Editing an antibody Fv against a bacterial oxidoreductase

A glutamate in a loop of the target, a bacterial 2-oxoacid:acceptor oxidoreductase, met an arginine from each chain of the starting antibody. That structure, like every structure and binding outcome here, was computed rather than measured.

Target sequence: MEKKKKAIEVEINKEFCKGCSFCVDSCPKECLIMGEEINSVGYNFPVFINQEDCTGCGACSFLCPDIAIEVYQVV

Starting Fv: VH: QVQLVQSGAEVKKPGASVKVSCKASGYNITYRSINWMRQAPGQGLEWMGWILQVQKSSKYADKFQGRVTFTLDTSISTAYMELSRLRSDDTAVYYCARLGRSPSDKDYWGQGTLVTVSS VL: DVVMTQSPLSLPVTLGQPASISCRSSQSLLNSGGITLLHWYLQKPGQSPQLLIYKASNRASGVPDRFSGSGSGTDFTLKISRVEAEDVGVYYCMQDLPSTRTFGQGTKLEIK

Structure prediction before any mutation:
């Protein structure tokens, strides 16, 4: 019996981000990359990718020193 | 394995355009920027800009603004750099690269494409 | 624009001796997270550039421990404790501040 896969969202408030990359480095499923664009205060911010691979572990949110990341289950 | 393979050498006349391709394998080019650099014979490396599809953005170095365009065809995992109104001082080896963005992230460079501009 | 200035531009070195290359930026390369966005590359003859040092002081995978980077803010140094024949090539520093990138002019290392 296959387990039903739940959709996970990772929301990044780019304006809170100061570009430390801890979230990218900590993701065991490589679901975050540092983008090239900058926010209004001049910092690069991460982008959520490979949503199907995300387990919803919350490491990225927990480690973010600027509280810029929210992880939640959809549906 | 991540690999970037560029199109072959080209000879162009002044005023023409050139389009260099960069085929990526081993990853999805939507999610990582492709940087373009060039190196004139006997000269140093010069950054030309980047394109990143997932953010739908690109940046061109000021020197090339208005003459260079970066595009992607994600269906064939290929990036393109087109440089127009070529001059003899555009003669160079052109590189595409996926530059590392984190401690565990490696750089990957194409092999280079020689573009010669001569009358 | 961030200007990157290397010295020396030419560096003849006796095999087995130390070498030091300087790089200066026109503005600080430290981001808000305490990360210095300065990288060192080596381009060996006939090859594409390869990363040596990232974020000022971290050796890339496979780079021998005789290579080290140091510095902060605007002044950076690459050191080779014992130059070997395979170290011949052109060394570049590169800034990686958000949105743009700039290489130094390059330092050509040769065995004399």
């Amino acid at each position: 019996m296959e387990k039903k896969k739940k959709a996970i969202e990772v929301e990044i408030n780019k304006e809170f981000c100061k570009g430390c990359s801890f979230c990218v480095d900590s993701c065991p499923k490589e679901c975050l990359i540092m983008g090239e664009e900058i926010n209004s205060v001049g910092y690069n911010f991460p982008v959520f990718i490979n949503q199907e691979d995300c387990t919803g572990c919350g490491a990225c949110s927990f480690l973010c020193p600027d509280i810029a990341i929210e992880v939640y289950q959809v549906v | 394995q991540v690999q970037l393979v560029q199109s072959g050498a080209e000879v162009k006349k002044p005023g023409a355009s050139v389009k260099v391709s960069c085929k990526a394998s081993g990853y999805n080019i939507t999610y990582r920027s492709i940087n373009w650099m060039r190196q004139a014979p006997g000269q140093g490396l010069e950054w030309m800009g980047w394109i990143l599809q997932v953010q739908k953005s690109s940046k061109y170095a000021d020197k090339f603004q208005g003459r260079v365009t970066f595009t992607l065809d994600t269906s064939i995992s290929t990036a393109y750099m087109e440089l127009s109104r070529l001059r003899s001082d555009d003669t160079a080896v052109y590189y595409c690269a996926r530059l590392g963005r984190s401690p565990s992230d490696k750089d990957y460079w194409g092999q280079g494409t020689l573009v010669t501009v001569s009358s | 624009d961030v200007v990157m200035t290397q010295s020396p531009l030419s560096l003849p070195v006796t095999l087995g001796q130390p070498a030091s290359i300087s790089c200066r930026s026109s503005q600080s390369l430290l981001n808000s997270g305490g990360i210095t966005l300065l990288h060192w590359y080596l381009q060996k003859p006939g090859q594409s550039p390869q990363l040596l040092i990232y974020k000022a002081s971290n050796r890339a995978s496979g780079v021998p421990d005789r290579f080290s980077g140091s510095g902060s803010g605007t002044d950076f140094t690459l050191k080779i404790s014992r130059v070997e024949a395979e170290d011949v090539g052109v060394y570049y520093c590169m800034q990686d501040l958000p949105s743009t990138r700039t290489f130094g002019q390059g330092t050509k290392l040769e065995i004399k």

Antibody residues carry H: or L: for the heavy or light chain and are numbered sequentially along each, while target residues have no prefix. The glutamate, Glu36, formed salt bridges with H:Arg101 and L:Arg101, took a hydrogen bond from H:Ser33, and lay against H:Trp50 and H:Leu52.

The first candidate, L:S32G in CDR-L1, had higher predicted affinity and became the best design so far. The serine had hydrogen-bonded to the Lys18 backbone and rested on Lys18 and Tyr43, which glycine only grazed. In exchange, L:Gly33 gained a backbone hydrogen bond with Lys18, L:Ile35 met Cys20, and L:Lys55 bonded to Ser21. Removing the side chain probably let the loop settle closer.

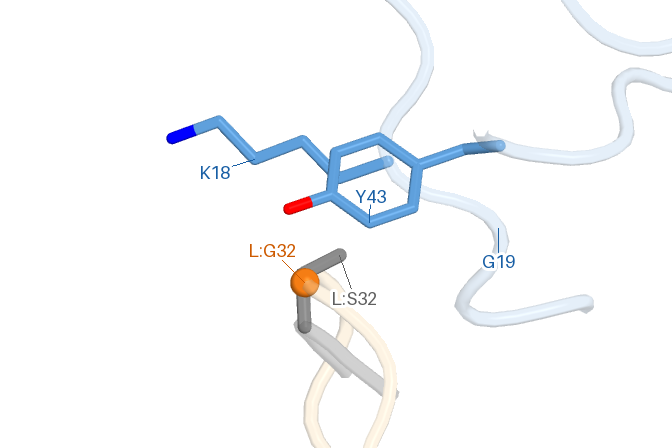
L:S32G beside Lys18, Gly19 and Tyr43, with the old side chain gray, the new residue orange and target residues blue. The close-ups each come from a single predicted structure, whose polar contacts are dashed; only those that persist from model to model count as bonds in the text.

With H:Q55Y + H:P103Y, predicted binding was far weaker. H:Gln55 in CDR-H2 had lain across Gly35, Glu37 and Val47, hydrogen-bonding to the backbone of Glu36 and Glu37, while H:Pro103 in CDR-H3 had touched Asp25. The model found no reliable pose, and this pair alone could not apportion the loss.

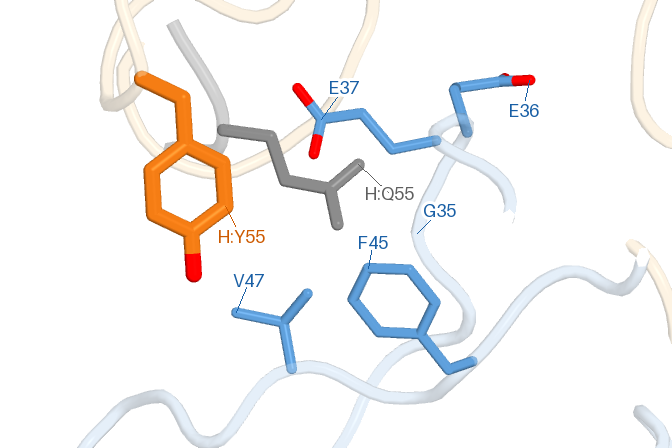
H:Q55Y laid onto the earlier design's pose, near Gly35, Glu36, Glu37 and Val47.

L:R101N in CDR-L3 made the antibody much less likely to bind, by the model, and left its placement uncertain. Asparagine is short and neutral, so it could not replace the arginine's salt bridge to Glu36. A carboxylate enclosed by an interface gives up water, and this one probably needed the countercharge in return.

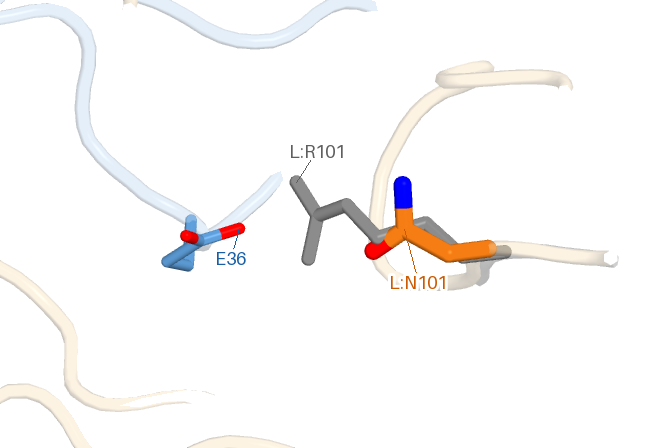
L:R101N beside Glu36.

The predicted effect of H:S33H + L:N31Y was strongly negative. H:Ser33 in CDR-H1 had bonded to Glu36, and L:Asn31 in CDR-L1 had bonded to the Gly19 backbone while touching Tyr43. Rings may have crowded either small polar site, but no dependable structure emerged to show which.

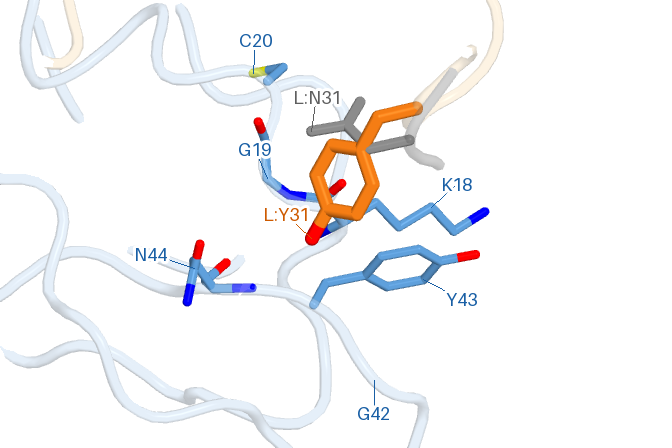
L:N31Y laid onto the earlier design's pose, near Lys18, Gly19, Cys20 and Tyr43.

H:Q55Y alone gave far lower predicted affinity and no trustworthy pose, so this edit was enough to account for the loss seen when it was paired with H:P103Y. Glutamine's flexible amide can both donate and accept hydrogen bonds along an exposed backbone. A rigid phenol presumably could not do the same at Glu36 and Glu37.

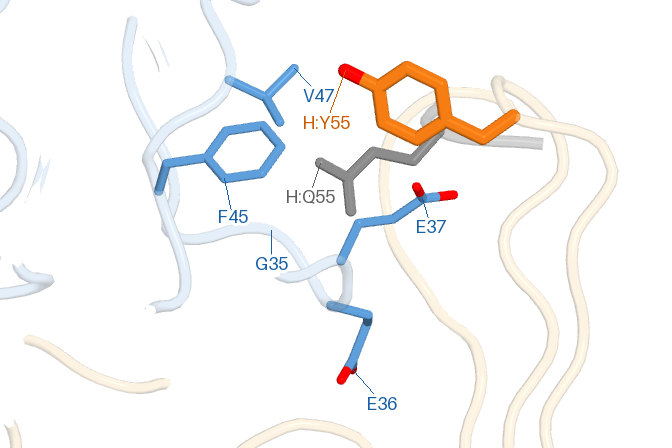
H:Q55Y with Gly35, Glu36, Glu37, Phe45 and Val47.

Under H:R101Y + L:R101N, the modelled interaction got much weaker. Neither arginine remained to pair with Glu36, and the complex could not be placed with confidence. Since L:R101N was already very costly alone, this said little about H:Arg101 in CDR-H3 itself.

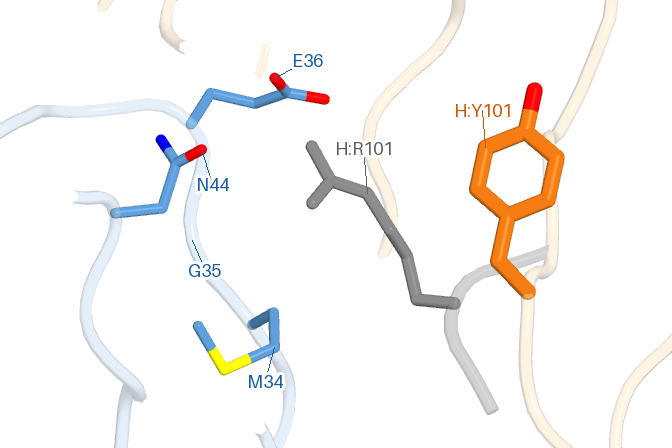
H:R101Y near Met34, Gly35, Glu36 and Asn44.

Next came H:S33Y, for which predicted binding was far weaker. Serine had held its hydroxyl against Glu36, whereas tyrosine carries its hydroxyl much farther out, on a bulky ring. Lack of room seemed the likely cause and would also fit the earlier histidine, though the pose was too uncertain to confirm it.

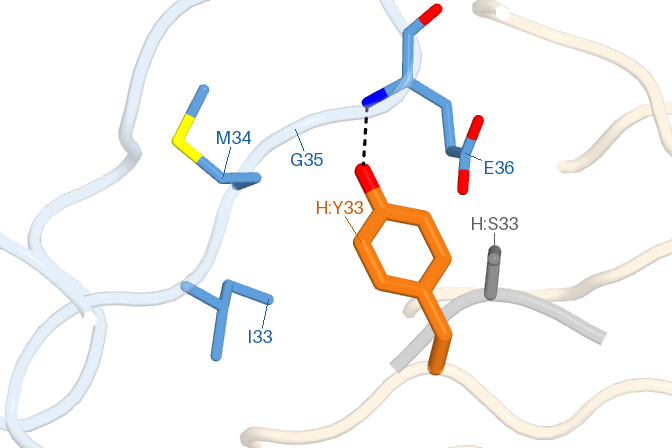
H:S33Y near Ile33, Met34, Gly35 and Glu36.

L:G32I lowered predicted affinity, so the glycine stayed. Isoleucine made fuller contact with Tyr43, and H:Arg101 gained a hydrogen bond to the Gly35 backbone, but the bonds from L:Gly33 to Lys18 and from L:Lys55 to Ser21 disappeared. Both serine and isoleucine lacked those bonds, suggesting that a side chain here, polar or greasy, kept the light chain from its preferred fit.

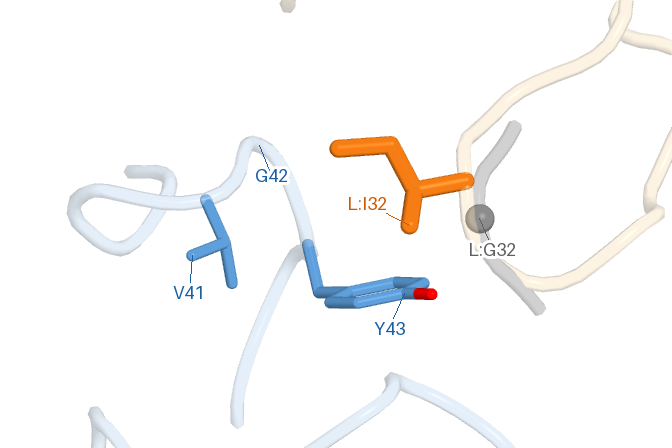
L:G32I near Val41, Gly42 and Tyr43, with the old binder laid onto the new pose.

H:W50N in CDR-H2 left predicted binding essentially unchanged and was not kept. The indole's packing against Glu36 gave way to a hydrogen bond from asparagine. H:Leu52 reached Ile33, and H:Lys59 touched Glu36 and bonded to its backbone, while H:Ser57 lost its packing against Glu37. The gains and losses apparently balanced.

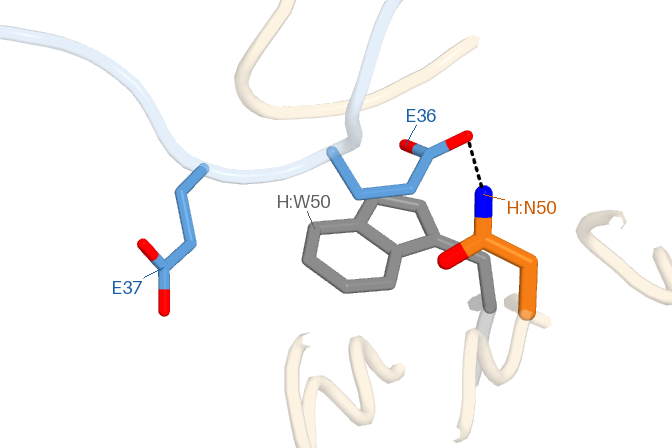
H:W50N beside Glu36 and Glu37.

The candidate L:N31E + L:R101K was much less likely to bind, by the model, and had no well-defined pose. Glutamate lacks the amide donor that asparagine could offer the Gly19 backbone. Lysine kept the positive charge that had faced Glu36, but not arginine's reach or flat, forked tip. Either change could have been responsible.

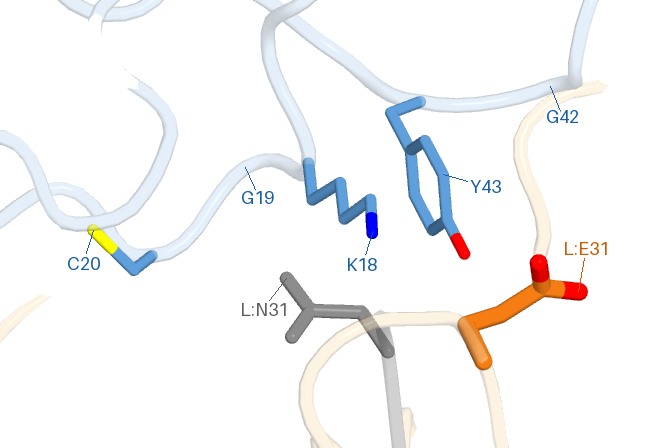
L:N31E near Lys18, Gly19, Cys20 and Tyr43.

H:S33G + L:R101A had a large negative predicted effect. The edits stripped both a hydroxyl and a positive charge from around Glu36, and no convincing complex remained. Losing the arginine might have sufficed, so the cost of the glycine stayed unknown.

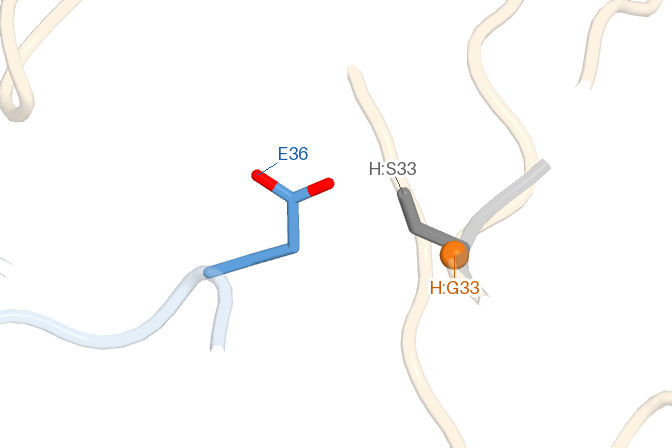
H:S33G beside Glu36.

Predicted affinity was far lower for H:Q55Y + L:P98N. L:Pro98 in CDR-L3 had rested against Ile38, Tyr43 and Asn44, but the new contacts could not be read reliably. Because replacing H:Gln55 with tyrosine had caused a large loss by itself, the asparagine could not be judged.

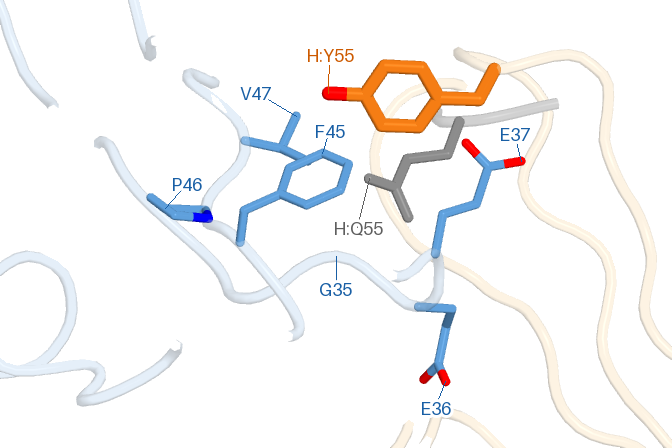
H:Q55Y among Gly35, Glu36, Glu37, Phe45, Pro46 and Val47.

With H:R32Y in CDR-H1, the modelled interaction got stronger, and the edit joined L:S32G in the best design so far. Arginine had only brushed Ile33, whereas tyrosine settled against it, and H:Arg101 gained a hydrogen bond to the Gly35 backbone. An aromatic face probably covered this hydrophobic strand residue better than a mobile, charged side chain did.

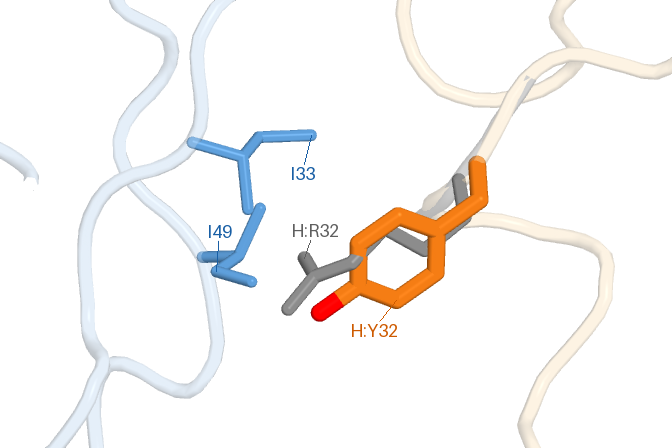
H:R32Y beside Ile33 and Ile49.

L:L97F in CDR-L3 made no appreciable difference to predicted affinity, and the leucine was retained. It had made no consistent contact with the target, while phenylalanine reached Tyr43. The contacts did not explain why this added packing brought no gain.

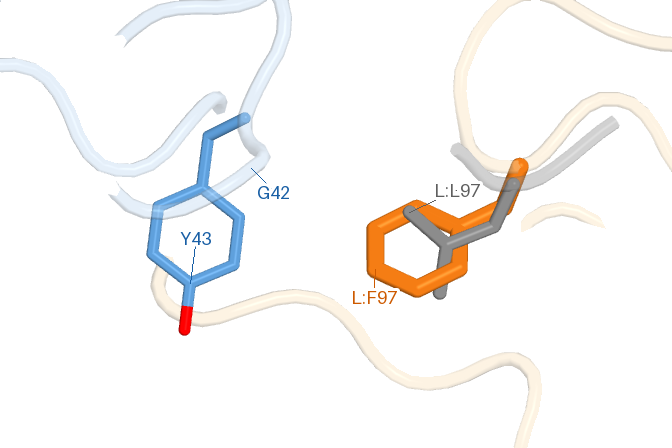
L:L97F beside Gly42 and Tyr43.

For H:P103R + L:P98G the predicted effect was positive, and both edits were carried forward. H:Pro103 had by then been resting on Val24. The arginine lay against neighbouring Asp25 in the same helix, bonding to it through its own backbone and also to the Asp25 backbone. L:Pro98, by then only skimming Ile38 and Gly42, became a glycine whose backbone bonded to Asn44. Replacing proline frees an amide hydrogen and loosens a loop, which may have helped at both sites, but neither edit was tested alone.

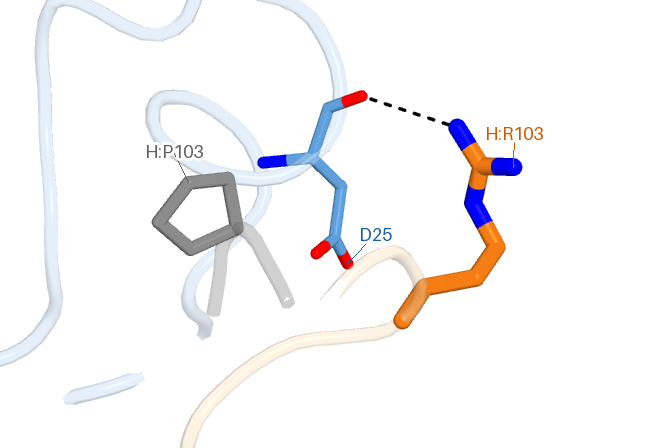
H:P103R beside Asp25, with the old binder laid onto the new pose.

The best design overall carried L:S32G + H:R32Y + H:P103R + L:P98G. Its predicted binding was far stronger than that of the starting Fv, and its interface was modelled with confidence.

Final Fv: VH: QVQLVQSGAEVKKPGASVKVSCKASGYNITYYSINWMRQAPGQGLEWMGWILQVQKSSKYADKFQGRVTFTLDTSISTAYMELSRLRSDDTAVYYCARLGRSRSDKDYWGQGTLVTVSS VL: DVVMTQSPLSLPVTLGQPASISCRSSQSLLNGGGITLLHWYLQKPGQSPQLLIYKASNRASGVPDRFSGSGSGTDFTLKISRVEAEDVGVYYCMQDLGSTRTFGQGTKLEIK

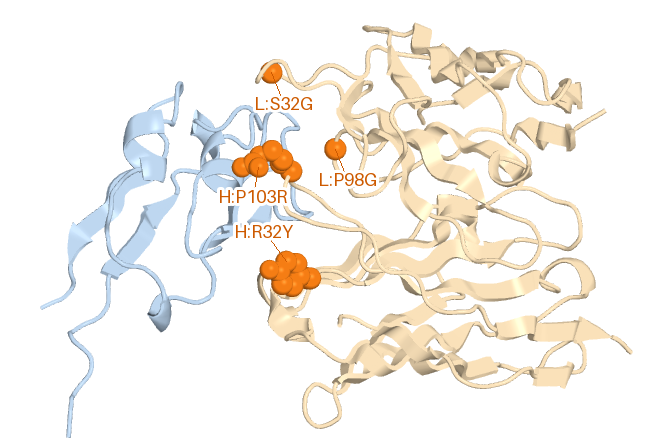
The whole final complex, with the target pale blue, the binder pale orange and the side chains that differ from the start as orange spheres.

The predictions favored a binder that surrounded Glu36 with positive charge and compact hydrogen-bond donors. The clearest requirements were L:Arg101 for its salt bridge, the small H:Ser33 beside the glutamate, and the amide of H:Gln55 along the backbone of Glu36 and Glu37. H:Arg101 and L:Asn31 also held polar contacts but were never changed alone, while H:Trp50 could be traded for asparagine.

Around that core, they favored aromatic H:Tyr32 on Ile33, L:Gly32 to bring the CDR-L1 backbone up to Lys18, and, as a pair, H:Arg103 and L:Gly98 for backbone hydrogen bonds at Asp25 and Asn44. The things to avoid were tyrosine in place of H:Ser33 or H:Gln55, loss of L:Arg101, and extra hydrophobic bulk against Tyr43, which brought no predicted gain from either position where it was tried alone.